The target is ribosomal protein L7/L12 from Micromonosporaceae, possibly a single domain of it: MTPEEQRDQQTRLLTEMAGTMLAAGADPDGIARELVRHTDSPILAIKALREVTGLSLPDAKRAVHRNLDPEVREAAEELWRELRAGLERRDL

The starting design is a 91-residue minibinder: SVEEALEDFEEQLREIVEEAKREVPVSDEVKERVARVMLAIARRRVREMREAGASEEAIRKLLNLALYVLYEALFDGDFLEALEEELEEEQ

In silico complex, binder last:
């Protein structure tokens, strides 16, 4: 199975899980929490959440980000800082 | 392998960039610059992690976060527009 086929399969499984939770009455925040527990890819969680709930991209991103483990969220914020620093050209 | 993880990362990075080129109305040059900087960061982090003896699993988790940050940046039109404006002023 190729990596792309694995990601596609994982996306289907995440979407099915999210759909089942929605049908059982879960709210988007609860769904986001379970999605992030079942994948190491926040992008896949965002896409699954949007497909099932119809949330806008900004709202889905916020819901997933809020539900990342604190250590994971801090690591992402550090990468953001490195990205912004790397985009700076003026210091040399 | 770590080599396969980096290849998967680069493929996914390219896919995200191409998606942003289709959907976000900011120059493709700005998007490519963001992607180049993130790729350089990811390669450096992976090199450091390998030297420190990190597992392939830990490396793949870092790379997934790098893709997430790239996705957030490339789909933030205000961020990209501000960056585009800065680059034009510097040229």

The site is mostly helical. The target offers nonpolar side chains at P42, I43, I46 and L57, and along a stretch from V72 to L87, with charged D40, K61 and E82 among them. The binder meets this surface mainly with its second and third helices. All structures and outcomes here are computed, and none has been tested by experiment.

Each step modifies the incumbent, the leading design at that point. Substitutions are always in the binder, and the residues they touch are the target's.

Problem 1. Q12 rests against target R7, while binder E15 and L87 have no lasting partners. Does Q12W/E15Y/L87D make a weaker predicted binder?

Solution. Yes, much weaker, so the starting design stays. W12 adds target L44, Y15 grazes K47, and D87 forms a salt bridge with R90. These gains do not explain the loss.

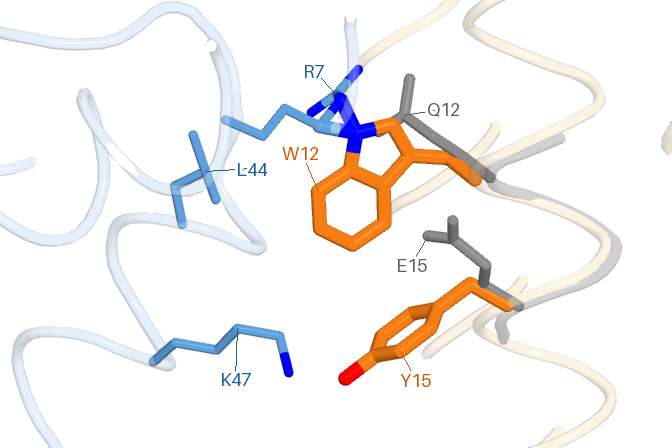
Q12W/E15Y beside target R7, L44 and K47, with old side chains gray, new ones orange and target residues blue. Only one of the repeated predictions is pictured each time, with dashes for its possible hydrogen bonds; a bond that most other predictions lack is treated as absent in the text.

Problem 2. E19 forms a salt bridge with target K47, M38 touches target L83, and binder K61 touches D40. Is E19Y/M38Y/K61R an upgrade?

Solution. No, a predicted downgrade, and it is dropped. Y38 and R61 keep the old partners, but Y19 only brushes R50, and binder Y68 loses A76. Those lost contacts may contribute.

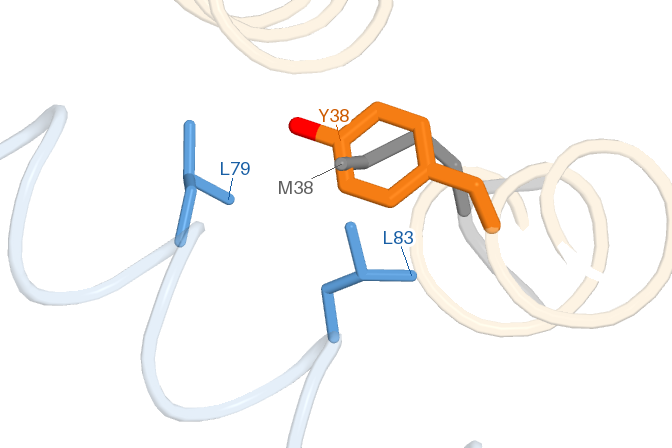
M38Y beside target L79 and L83.

Problem 3. E11 sits near the like-charged target E4, I41 meets target E82 and L83, and F79 meets target W80 and L87. What does E11W/I41W/F79Y do to predicted affinity?

Solution. Nothing meaningful, so the incumbent stands. The charge clash goes, W41 hydrogen-bonds to E82, and Y79 adds R84. However, binder R45 loses its salt bridge to E82, so gains and losses may cancel.

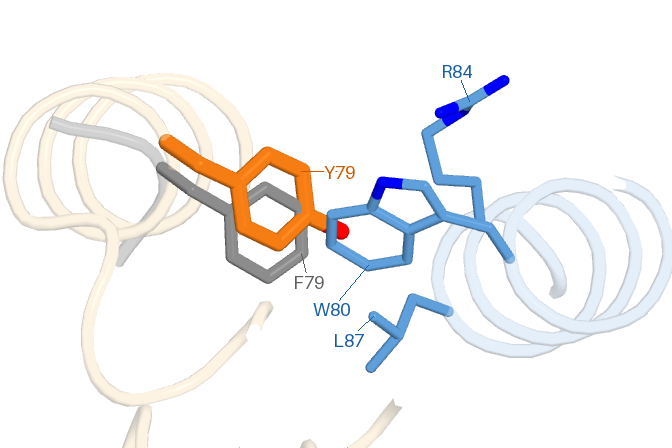
F79Y with target W80, R84 and L87.

Problem 4. Y71 lies against target I43, I46 and L57, A73 against W80, and binder L83 against target L87. Is binding preserved in Y71F/A73I/L83M?

Solution. Yes, essentially preserved in the model, and the incumbent stays. Each keeps its partners, while F71 adds target K61 and I73 adds target L83. The hydroxyl of Y71 appears dispensable.

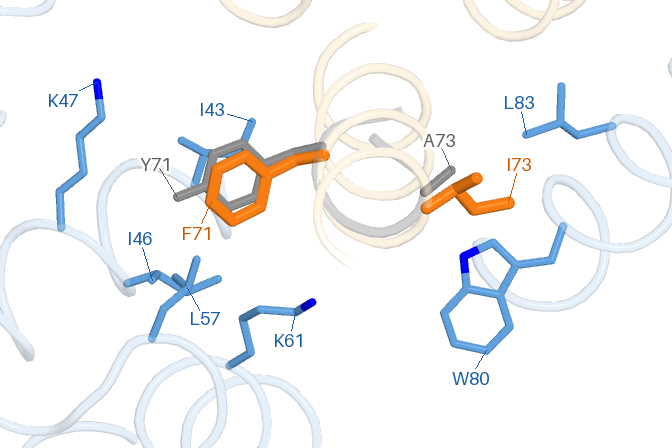
Y71F/A73I among target I43, I46, K47, L57, K61, W80 and L83.

Problem 5. E11 is near target E4, and E15 is unengaged. Y68 nestles among target P42, I46, L68 and A76 and hydrogen-bonds to H65. What is E11S/E15F/Y68A likely to do to binding?

Solution. Likely diminish it greatly, so it is discarded. S11 and F15 touch little, and A68 retains only P42. Losing a ring that both fills a nonpolar hollow and makes a hydrogen bond is the probable cause, though it is not tested alone.

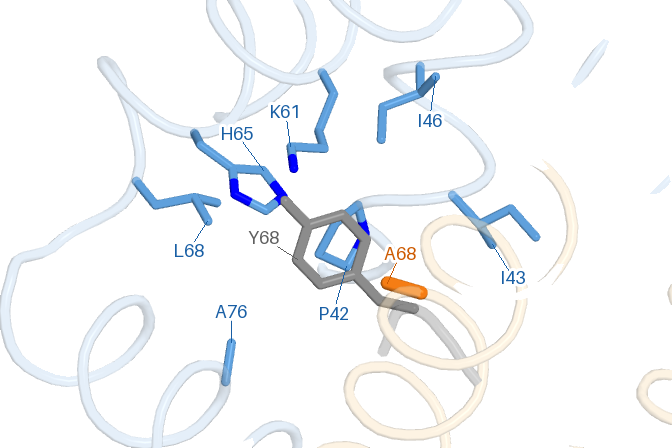
Y68A with target P42, I43, I46, K61, H65, L68 and A76.

Problem 6. L65 touches target V72, Y68 occupies its hollow, and Y71 covers I43, I46 and L57. Does L65V/Y68S/Y71W weaken predicted binding?

Solution. Yes, sharply, and the incumbent remains. V65 shifts to target A75, A76 and L79, and W71 adds K47, but S68 keeps only P42. A different small residue at 68 accompanying another large loss strengthens the case for tyrosine.

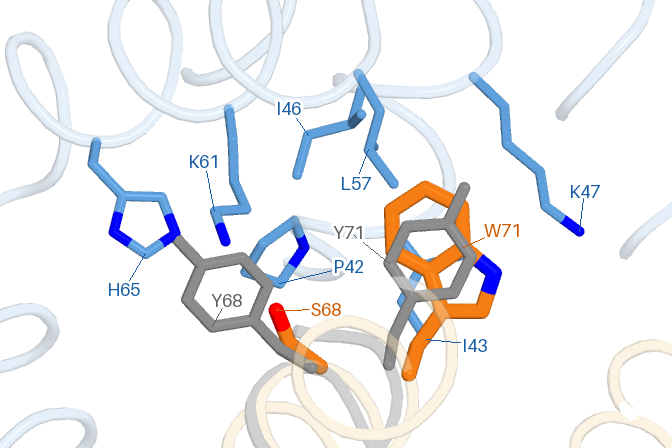
Y71W/Y68S with target P42, I43, I46, K47, L57, K61 and H65.

Problem 7. Binder L13 makes no persistent contact with the target. Is L13A an upgrade?

Solution. More of a sidegrade, as predicted affinity goes, and it is not kept. A13 is equally uninvolved, which probably explains the indifference.

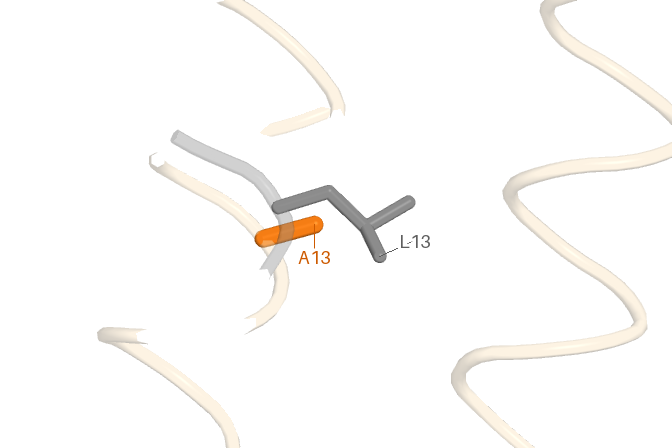
L13A, with no target residue close enough to draw.

Problem 8. D8 touches target P3, and Y71 covers I43, I46 and L57. E72 meets target K61 and hydrogen-bonds to W80. What does D8E/Y71H/E72N do to predicted affinity?

Solution. It raises it, and this becomes the incumbent. E8 keeps P3, H71 gives up I46, and N72 leaves W80 and hydrogen-bonds to target K61. Elsewhere, N64 bonds to the backbone of D40 and L65 reaches P42, while E19 loses its salt bridge. Smaller residues at 71 and 72 may let the third helix settle better, but no single substitution can take the credit.

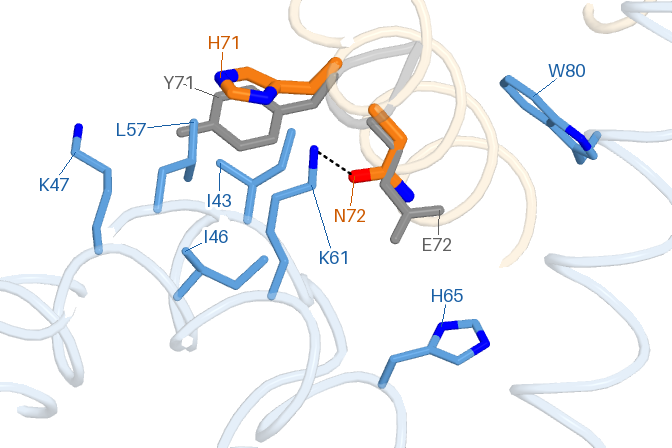
Y71H/E72N with target I43, I46, K47, L57, K61, H65 and W80.

Problem 9. Binder L87 has no regular partner on the target. Is binding preserved in L87M?

Solution. Yes, it is predicted to be essentially unchanged, so leucine stays. M87 finds no partner either, and a similar nonpolar side chain presumably disturbs little.

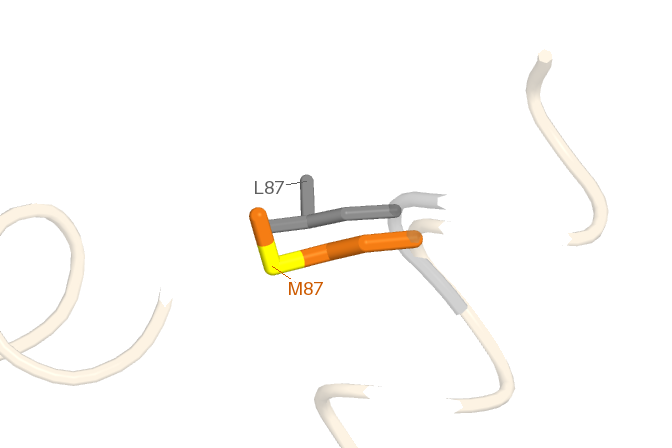
L87M, with no target residue near enough to show.

Problem 10. E8 touches target P3, R33 touches target L87, and binder K61 touches D40. What is E8R/R33Y/K61Y likely to do to binding?

Solution. Likely reduce it greatly, and it is set aside. The old partners remain, Y33 adds R90 and a hydrogen bond to the backbone of target L87, and Y61 adds V72. The contacts offer no clear explanation.

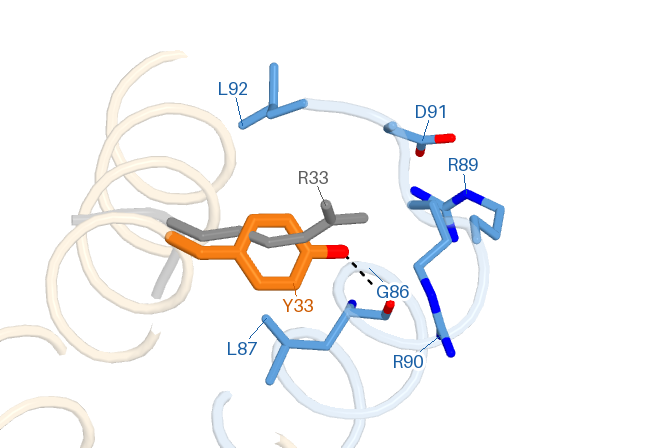
R33Y beside target G86, L87, R89, R90, D91 and L92.

Problem 11. R45 forms a salt bridge with target E82, L65 meets P42 and V72, and A66 grazes L79. Is R45Y/L65F/A66V a weaker predicted binder?

Solution. Yes, far weaker, so the incumbent holds. Y45 replaces the salt bridge with a hydrogen bond, F65 keeps its partners, and V66 presses on target L79. Binder I41 and L62 lose contacts, and N64 loses its bond to D40, suggesting that added bulk unseats its neighbours.

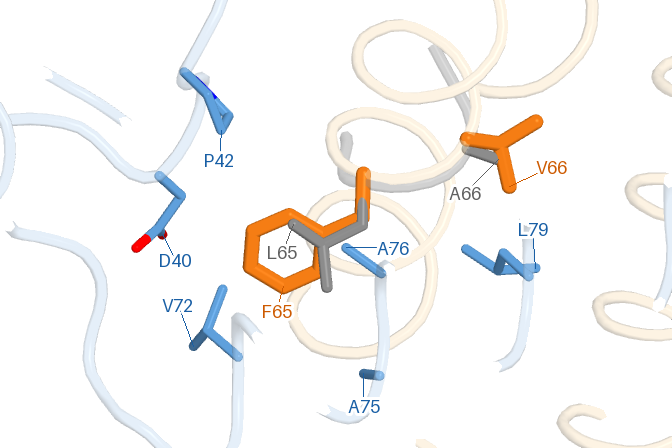
L65F/A66V with target D40, P42, V72, A75, A76 and L79.

Problem 12. I16 brushes target I43, V34 meets target L83 and L87, and F79 now meets target W80, R84 and L87. Is I16V/V34L/F79Y an upgrade?

Solution. No, a computed downgrade, and it is dropped. V16 loses touch, L34 keeps its partners, and Y79 retains only W80. That shrinking contact may matter, but step 3 includes F79Y without a net loss, so tyrosine is not clearly to blame.

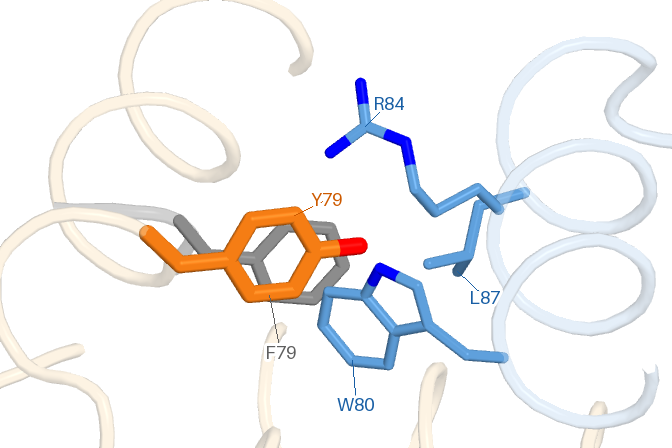
F79Y beside target W80, R84 and L87.

Problem 13. Q12 touches target R7, V34 meets target L83 and L87, and F79 spans target W80, R84 and L87. What does Q12V/V34I/F79L do to predicted affinity?

Solution. It lowers it, leaving the incumbent in place. V12 and I34 keep the old partners, while L79 in the binder reaches only W80. As in step 12, either shorter reach from 79 or extra bulk at 34 could be responsible.

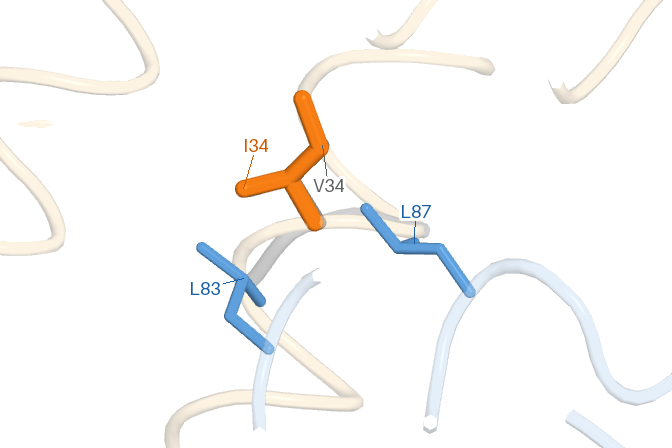
V34I against target L83 and L87.

Problem 14. N64 lies against target D40 and S41 and hydrogen-bonds to the backbone of D40. Is binding preserved in N64Q?

Solution. Yes, essentially, in the prediction, and asparagine stays. The longer amide bonds to S41 instead, apparently an even trade.

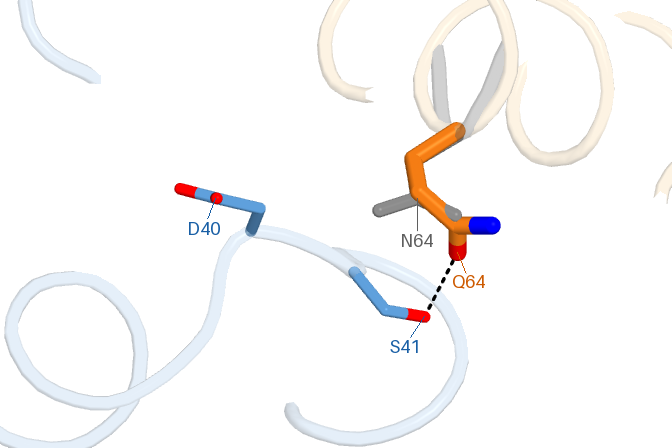
N64Q with target D40 and S41.

Problem 15. R33 touches target L87, while A66 and L67 skim target L79 and I43 respectively. What is R33M/A66W/L67W likely to do to binding?

Solution. Likely diminish it severely, so it is discarded. M33 keeps its partner and the tryptophans make fuller contact. Yet L65 slides from P42 toward A76 and L79 on the target, and N64 loses its bond to D40. As in step 11, crowding near 66 is a plausible cause.

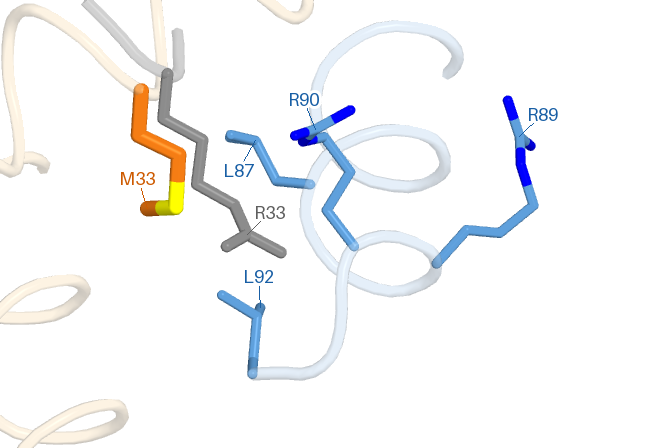
R33M with target L87, R89, R90 and L92.

Problem 16. Binder A40 has no sustained contact with the target. Does A40E make a weaker predicted binder?

Solution. Not weaker, just equivalent, and it is not adopted. E40 also finds no partner, so its charge probably matters little.

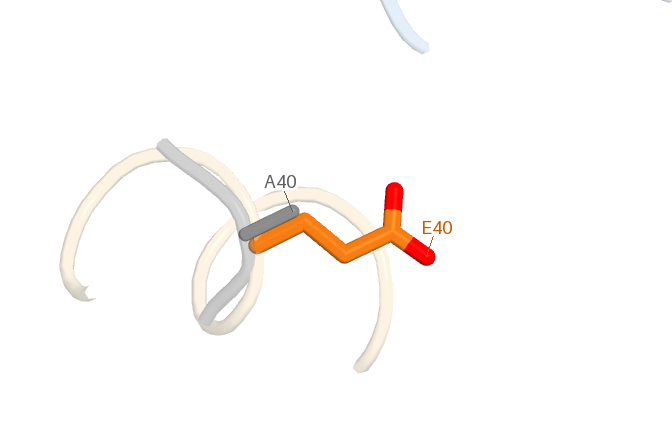
A40E, with no target residue within drawing range.

Problem 17. Binder E90 only just reaches target R90. Is E90A an upgrade?

Solution. No, a predicted sidegrade, and the incumbent stays. A90 is similarly marginal, suggesting that these opposite charges contribute little as a pair.

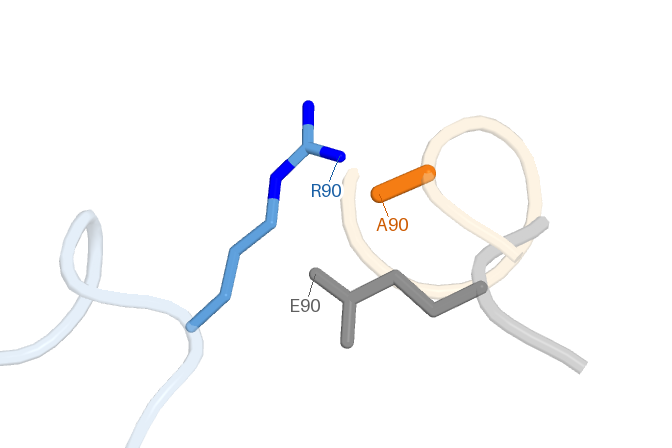
E90A near target R90.

Problem 18. Binder K61 rests against target D40. What does K61V do to predicted affinity?

Solution. It holds steady, so lysine stays. V61 keeps the contact, which implies that a positive charge is not required here.

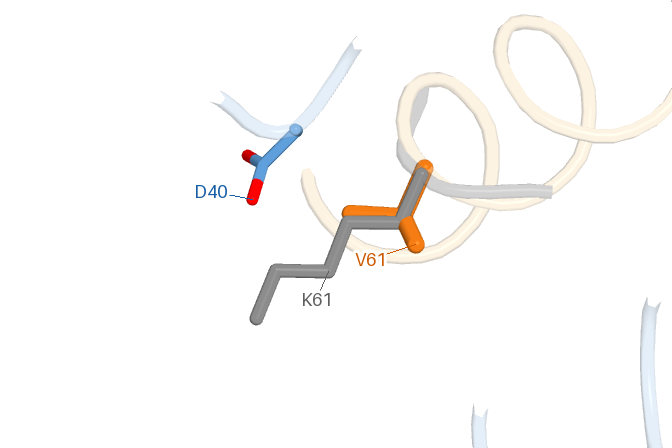
K61V beside target D40.

Problem 19. F75 lies against target L57. Is binding preserved in F75T?

Solution. Preserved and improved, by prediction, and the substitution is kept. T75 still touches L57 and adds a hydrogen bond to target K61. N72 now bonds to that lysine through its backbone, while H71 loses L57. The gain belongs to this lone substitution, probably because a small hydroxyl-bearing residue suits a spot where leucine and lysine meet.

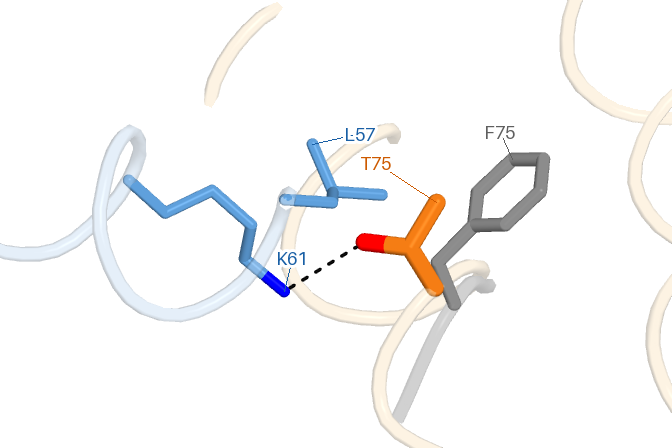
F75T with target L57 and K61.

The best design carries D8E/Y71H/E72N/F75T and is predicted to bind far better than the start: SVEEALEEFEEQLREIVEEAKREVPVSDEVKERVARVMLAIARRRVREMREAGASEEAIRKLLNLALYVLHNALTDGDFLEALEEELEEEQ

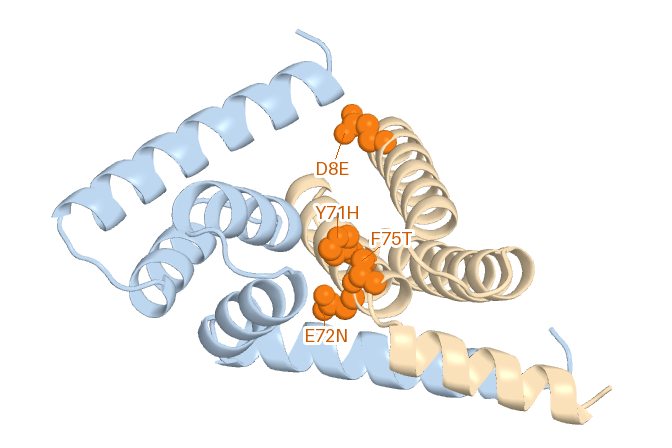
The final complex, with the target pale blue, the binder pale orange and side chains that differ from the start as orange spheres.

The predictions favor an interface built around the binder's third helix. Y68 fills the hollow at target P42, I46, L68 and A76 and bonds to H65. Nearby, compact polar residues are favored: T75 and N72 engage target K61, with H71 against I43. Either amide serves at 64, facing D40 and S41.

The binder's nonpolar V34, V37, M38, I41, L62, V69, A73, F79 and L83 cover the target's L79, W80, L83 and L87, while R44 and R45 pair with target E82. Binder positions 13, 40 and 90 tolerate the changes tried, and 61 accepts valine.

The predictions argue against shrinking Y68, enlarging A66 or V34, and giving up the reach of F79, although each warning comes from combined substitutions. They also discourage adding large aromatics merely to gain contacts, since those designs at best break even.